Target, an anti-sigma factor antagonist from Planctomycetota: MSGLQCQVRRHDKGFVARLAGTFGSAEAGTLDQELVPALGAAPGRVILDLSGLEMLGSAGVGAMLKLRRKVDEAGGKLVLADVPENIMKILEFSELHRVFTTAMSVDSAMHD

Starting binder, a nanobody (VHH): EVQLVESGGGLVQAGGSLRLSCVASGISIEDSLLAWYRQPPGNERDWVATILDDDLYYADSVKGRFTVSRDNAKNTLYLQMNSLEPEDTATYYCWDYEYSIWGQGTLVTVSS

A model of the two together, with the target as the first chain:
């Protein structure tokens, strides 16, 4: 399978979405198509598990910023968990690491 | 071939204004994640600003004085620099996230 896989599951504090593969312009709509409809009006804590992410392009960053705004507006919180080192360095280089909330793991993102 | 070419640098007195341009070729800057950096003489490159879609982020040292914009028809990114200070003296670079490409830089010298 090419592109981005998005596997969504509900959790008692909200949602976990595991992203695997490539997240570029061809995949820019995946979160709107596969995650956003599942969240409902009160999404709670939305955790993106990025451990399987191989590449994050600018369109993928844009999609995640859009998701963050939607979740914030609904009173929830978006958390990026298990961000691969190469992707974290690029986010730090562009200073977008300050915009996103990150956690070392999905478990820590869920349990405070 | 992807290229970024900065221009508009020069000598300006403190308190003055200058507008830098970054012309892109080989990519469309519409929806691109782009950033401005500067490298003061003898120092490392410092982040100045990032733009993606309608999202704008600025370093604290330039907030309120610098404005990023783009002209999609000209495929050009701009940095409007107002209230310039000697500390703003640097070579200014534009950078593209997708390809990790830098321009050649344009020198700004702010005299006291």
């Amino acid at each position: 399978m090419s592109g981005l896989q998005c596997q969504v599951r509900r959790h008692d504090k909200g949602f976990v979405a595991r992203l695997a593969g490539t997240f570029g312009s061809a995949e820019a709509g995946t979160l709107d198509q596969e995650l956003v409809p599942a969240l409902g009006a009160a999404p709670g804590r939305v955790i993106l598990d990025l451990s399987g992410l191989e590449m994050l392009g600018s369109a993928g960053v844009g999609a995640m910023l859009k998701l963050r705004r939607k979740v914030d507006e609904a009173g929830g919180k978006l958390v990026l968990a298990d961000v691969p080192e190469n992707i974290m360095k690029i986010l730090e280089f562009s200073e977008l690491h300050r915009v996103f909330t990150t956690a070392m793991s999905v478990d820590s993102a869920m349990h405070d | 071939e992807v290229q970024l070419v900065e221009s508009g640098g020069g000598l300006v007195q403190a308190g003055g204004s200058l507008r830098l341009s970054c012309v892109a070729s080989g990519i469309s800057i519409e929806d691109s994640l782009l950033a401005w950096y500067r490298q003061p003489p003898g120092n490392e490159r410092d982040w100045v600003a990032t733009i993606l879609d309608d999202d704008l982020y600025y370093a604290d040292s330039v907030k309120g004085r610098f404005t990023v914009s783009r002209d999609n028809a000209k495929n050009t990114l701009y940095l409007q620099m107002n209230s310039l200070e000697p500390e703003d003296t640097a070579t200014y670079y534009c950078w593209d996230y997708e390809y990790s490409i830098w321009g050649q830089g344009t020198l700004v010298t702010v005299s006291s």

The site was largely helical. One stretch of the target, L56 to R69, faced residues from all three nanobody CDRs. Another, I90 to V99, met CDR2, CDR3 and the framework. Residues were numbered sequentially along each chain, without an antibody scheme.

Structures and outcomes alike were computed, and none was confirmed by experiment. Every mutation was made in the binder, and each mutant was compared with the baseline, the best design up to that point.

L33->Y replaced a CDR1 leucine that lay against target S58 and V61. For this mutant, predicted binding was far lower. No reliable pose emerged, but the aromatic ring may have been too bulky to fit against the target helix.

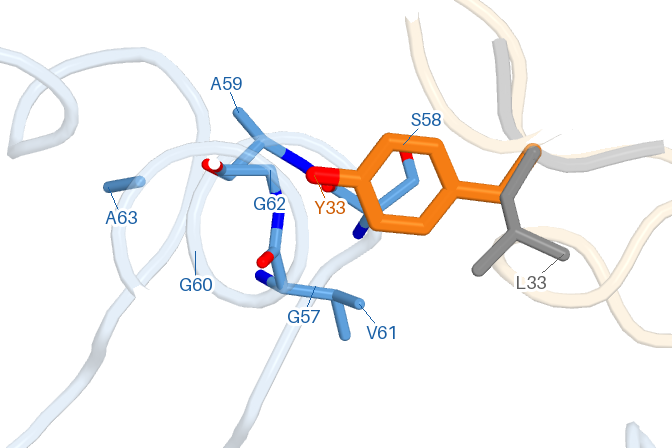
L33->Y is overlaid on the baseline pose near target S58, V61 and G62, with the old side chain gray, the new one orange and target residues blue. These views use one predicted model apiece and draw its polar contacts as dashes; a bond that most other predictions lack is treated as absent in the text.

W95->H altered a CDR3 tryptophan that rested on target F93. Compared with the baseline, it produced looser predicted binding. The complex could not be modelled with confidence. A smaller, more polar ring would probably cover the target phenylalanine less well.

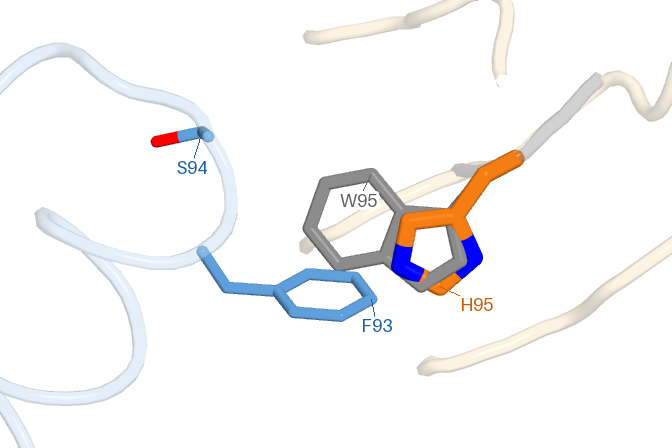
W95->H is overlaid on the baseline pose beside target F93 and S94.

W95->Y offered target F93 another aromatic partner in place of the tryptophan. With it, the binder appeared in the prediction to bind much less tightly. Its placement was uncertain, although the two substitutions together suggested a need for the broad indole surface.

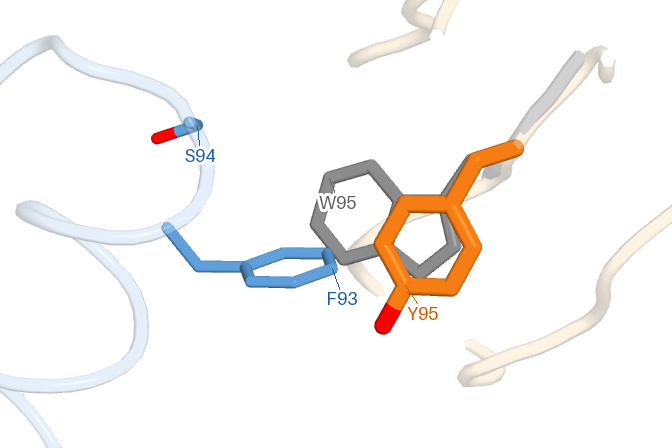
W95->Y is overlaid on the baseline pose beside target F93 and S94.

E98->L removed a CDR3 glutamate that hydrogen-bonded to both the backbone and side chain of target S58. This mutation was predicted to worsen binding greatly. No dependable pose was obtained, plausibly because a leucine side chain could accept neither bond.

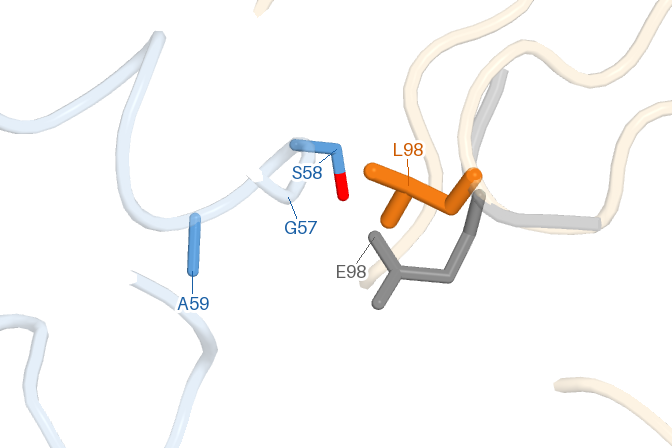
E98->L is overlaid on the baseline pose near target G57, S58 and A59.

L33->V shortened the side chain touching target S58 and V61. Predicted affinity declined steeply from the baseline, and the binding geometry was unresolved. Valine, though still hydrophobic, branches closer to the backbone and may have lacked the necessary reach.

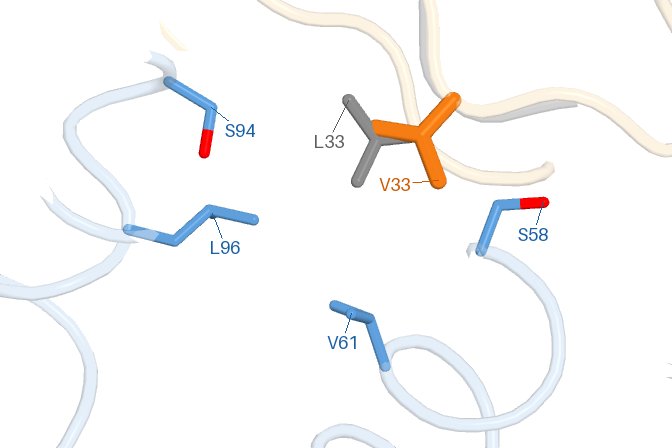
L33->V is overlaid on the baseline pose near target S58, V61, S94 and L96.

L33->A cut the same leucine, next to target S58 and V61, back to a methyl group. For this mutant, computed binding was far lower, again without a trustworthy pose. Losses with both larger and smaller residues implied a close fit around leucine.

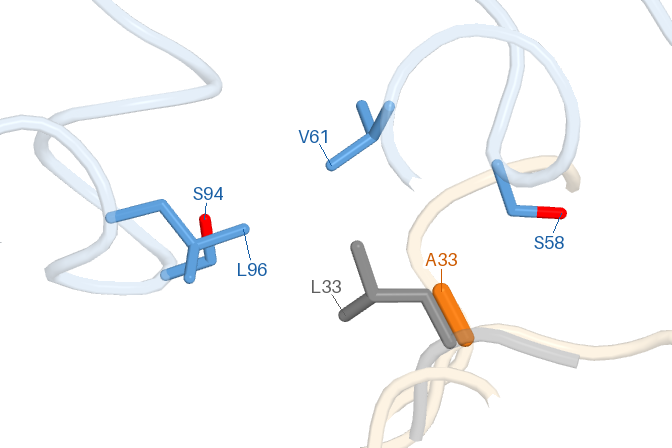
L33->A is overlaid on the baseline pose near target S58, V61, S94 and L96.

Y57->N exchanged a CDR2 tyrosine that leaned on target L96 and V99. Relative to the baseline, it produced much looser modelled binding. New contacts could not be assigned, but a short amide was presumably a poor partner for two aliphatic side chains.

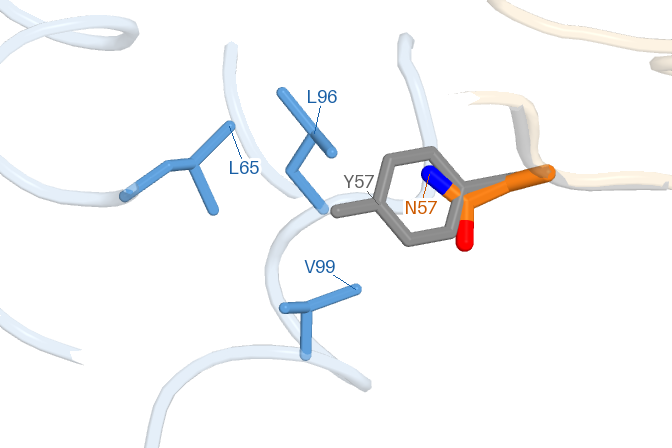
Y57->N is overlaid on the baseline pose near target L65, L96 and V99.

E98->Y put a phenol in place of the carboxylate bonded to target S58. With it, the binder was predicted to hold the target far less tightly, and no clear pose was found. Tyrosine can form hydrogen bonds, but its ring probably put the hydroxyl out of position.

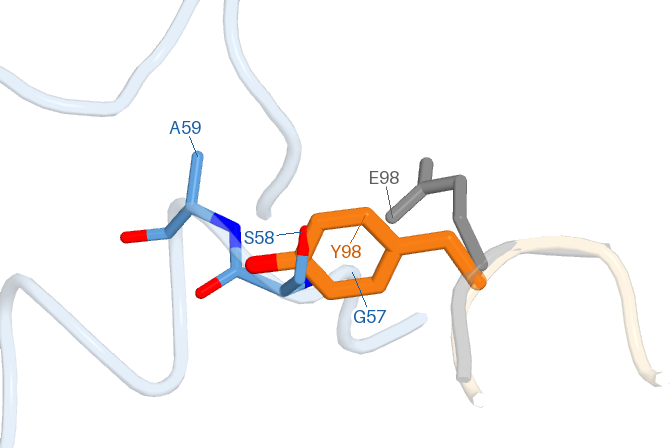
E98->Y is overlaid on the baseline pose near target G57, S58 and A59.

L52->P changed the CDR2 leucine covering target V61 and G62. This substitution worsened computed binding sharply and left the arrangement of the complex in doubt. Proline may have both removed nonpolar contact and distorted the CDR2 backbone.

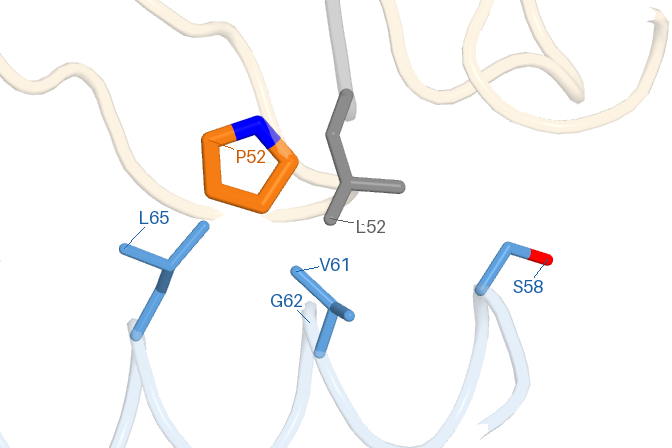
L52->P is shown with target S58, V61, G62 and L65.

E98->D took one methylene out of the acid that hydrogen-bonded to target S58. Predicted affinity showed a large improvement, and the mutant became the baseline. Aspartate kept the bonds to the serine's backbone and side chain and also nestled against it. The shorter acid likely brought the same chemistry into a closer, less flexible fit.

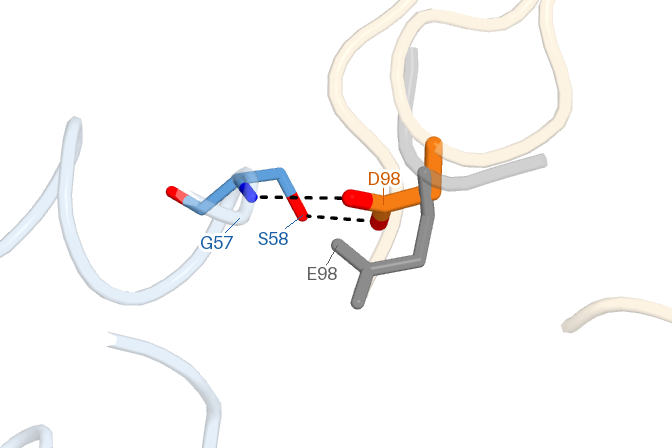
E98->D is shown with target G57 and S58.

D55->K reversed the charge of a CDR2 aspartate that touched target L65 and formed a salt bridge with target R69. For this mutant, predicted binding was lower. The lysine sat near that arginine, so repulsion had probably replaced attraction.

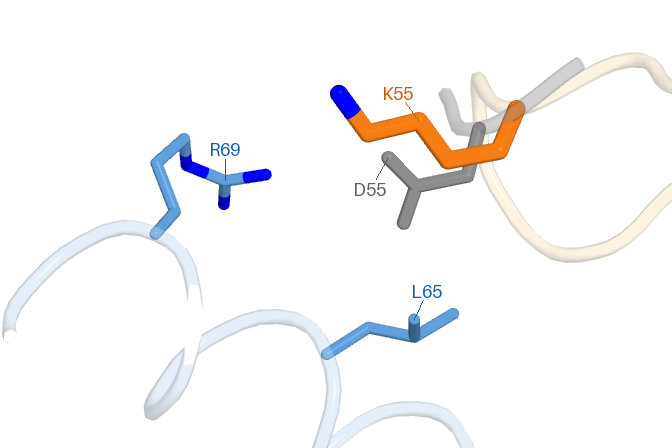
D55->K is shown with target L65 and R69.

D55->E lengthened the acid that met target L65 and R69. Compared with the baseline, it produced roughly equivalent modelled binding and was not retained. Glutamate preserved both the packing and the salt bridge, suggesting that extra length was tolerated but added little.

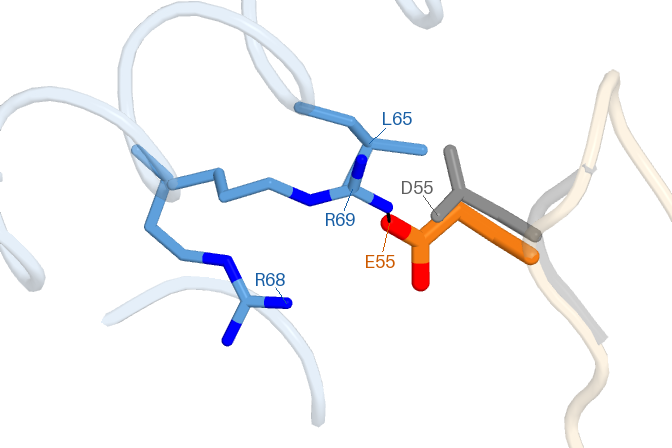
D55->E is shown with target L65, R68 and R69.

Y97->K replaced a CDR3 tyrosine that hydrogen-bonded to the backbone of target L56 and contacted target G57, S58 and I90. With lysine, the modelled binder appeared to bind much less tightly. The bond and the contacts with G57 and I90 survived, but binder residues 33, 97 and 98 all stopped packing against target S58. Binder L33 also gained a backbone hydrogen bond to that serine and traded target L96 for S94. A positive charge may have been costly in this partly nonpolar spot.

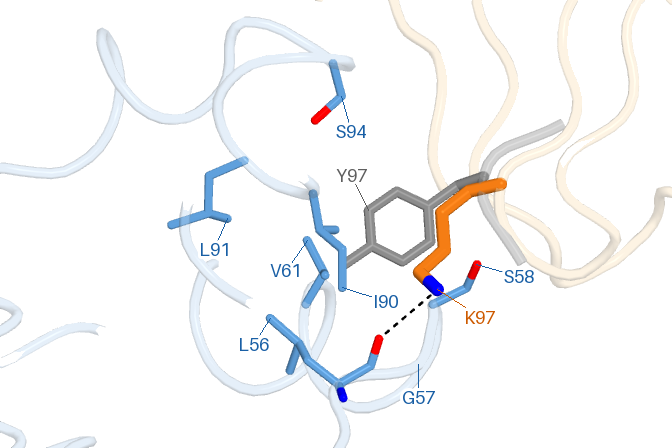
Y97->K is shown with target L56, G57, S58 and I90.

L52->N introduced an amide where leucine covered target V61 and G62. This mutation was predicted to worsen binding. Asparagine only grazed target S58, V61, G62 and L65, which suggested that this face of the helix needed a substantial nonpolar partner.

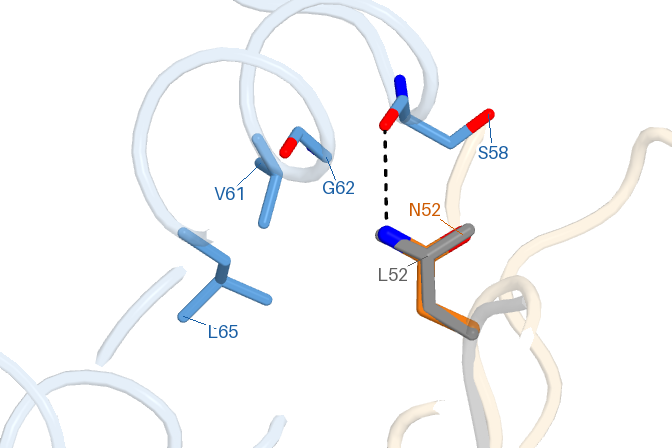
L52->N is shown with target S58, V61, G62 and L65.

D55->F substituted an aromatic ring for the aspartate that touched target L65 and paired with target R69. Computed affinity improved over the baseline, and the mutation was carried forward with E98->D. The ring lay across target L65, K66 and R69, while new salt bridges linked binder D53 to target K66 and binder D54 to target R69. Binder L33 lost contact with target L96. The gain probably arose because phenylalanine covered the aliphatic stems of the basic residues while neighbouring acids met their charges.

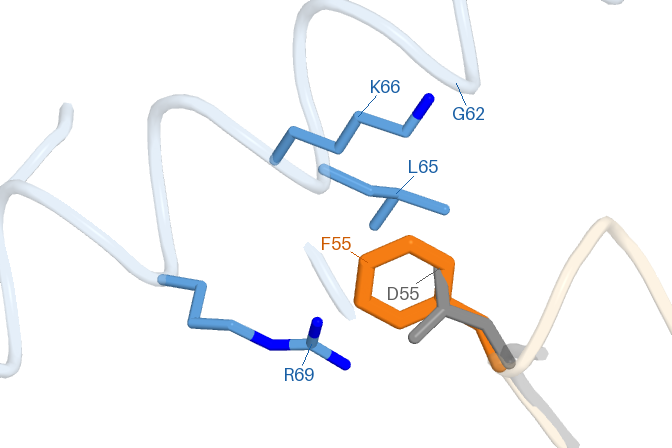
D55->F is shown with target G62, L65, K66 and R69.

Y57->F removed the hydroxyl from the ring resting on target L96 and V99. For this mutant, predicted binding was about steady, and tyrosine was kept. Phenylalanine held both contacts and reached target L65, while binder T50 lost its hydrogen bond to the backbone of target S94. These changes may have offset each other, and the ring seemed to matter more than its hydroxyl.

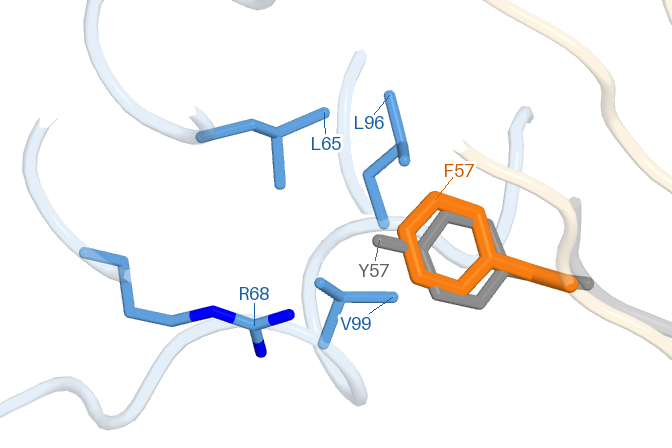
Y57->F is shown with target L65, R68, L96 and V99.

Y97->G deleted the side chain of the tyrosine, which in this baseline bonded to the backbone of target L56 and touched target G57, S58, V61 and I90. It produced tighter predicted binding than the baseline and was adopted. Glycine made no persistent contact itself. However, binder L33 gained a backbone hydrogen bond to target S58, and binder L33 and T50 both settled against target S94. Removing the ring may have allowed a closer approach. The lysine mutant had shown the same L33 gains, so these alone were no explanation, but glycine added no charge and spared the neighbours' packing on target S58.

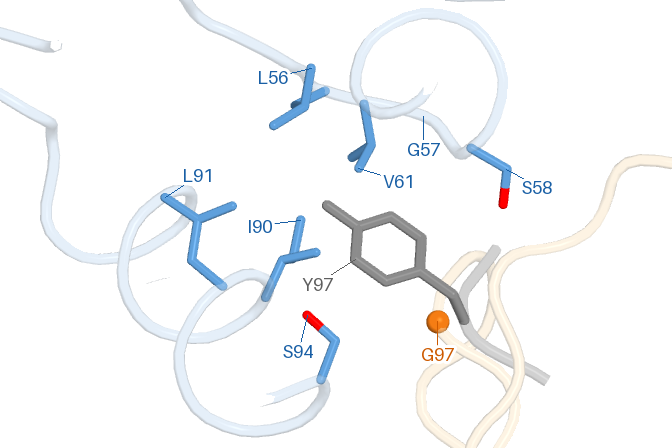
Y97->G is shown with target L56, G57, S58, V61, I90 and S94.

T50->N changed a CDR2 threonine that pressed against target S94 and hydrogen-bonded to its backbone. With asparagine, the binder was predicted to bind far less tightly. The bond remained but the packing disappeared, and binder L33 no longer packed against target S58 or S94. Threonine's compact, branched shape probably supported a fit that the hydrogen bond alone could not.

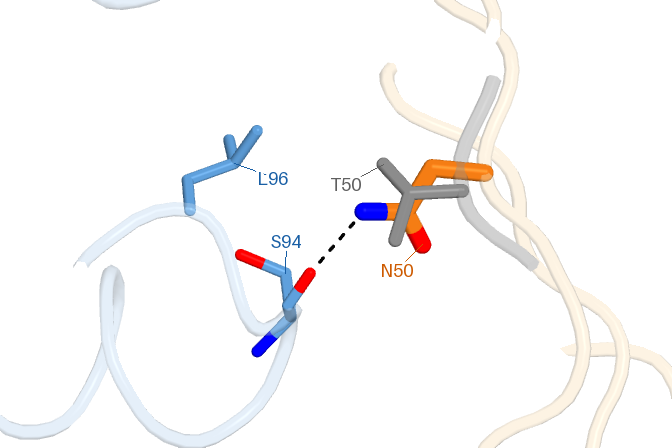
T50->N is shown with target S94 and L96.

The best design overall carried D55->F/Y97->G/E98->D and was predicted to bind far more tightly than the starting nanobody, through a confidently modelled interface.

Final sequence: EVQLVESGGGLVQAGGSLRLSCVASGISIEDSLLAWYRQPPGNERDWVATILDDFLYYADSVKGRFTVSRDNAKNTLYLQMNSLEPEDTATYYCWDGDYSIWGQGTLVTVSS

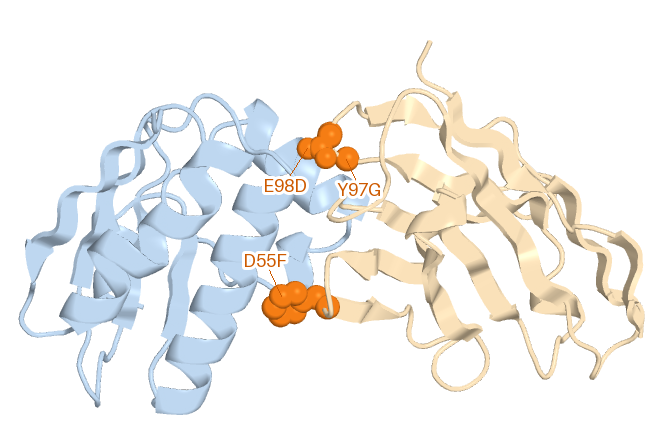
The final complex is shown with the target pale blue, the binder pale orange and side chains that differ from the start as orange spheres.

The predictions favored a close fit around target S58 and S94, supplied by binder leucine at 33, threonine at 50 and a short acid at 98, with glycine preferred at 97. Nonpolar target patches called for nonpolar cover: binder L52 on target V61 and G62, an aromatic ring at binder 57 on target L96 and V99, and binder W95 on target F93. Binder framework residues Y37 and W102 also met target F93, and binder W47 met target E95, although none was varied. At target L65, K66 and R69, the favored arrangement was binder F55 with the acids D53 and D54 alongside. The binder changes that the predictions disfavored were lysine at 55 or 97, resizing L33, smaller rings at 95, leucine or tyrosine at 98, proline at 52, and asparagine at 50, 52 or 57.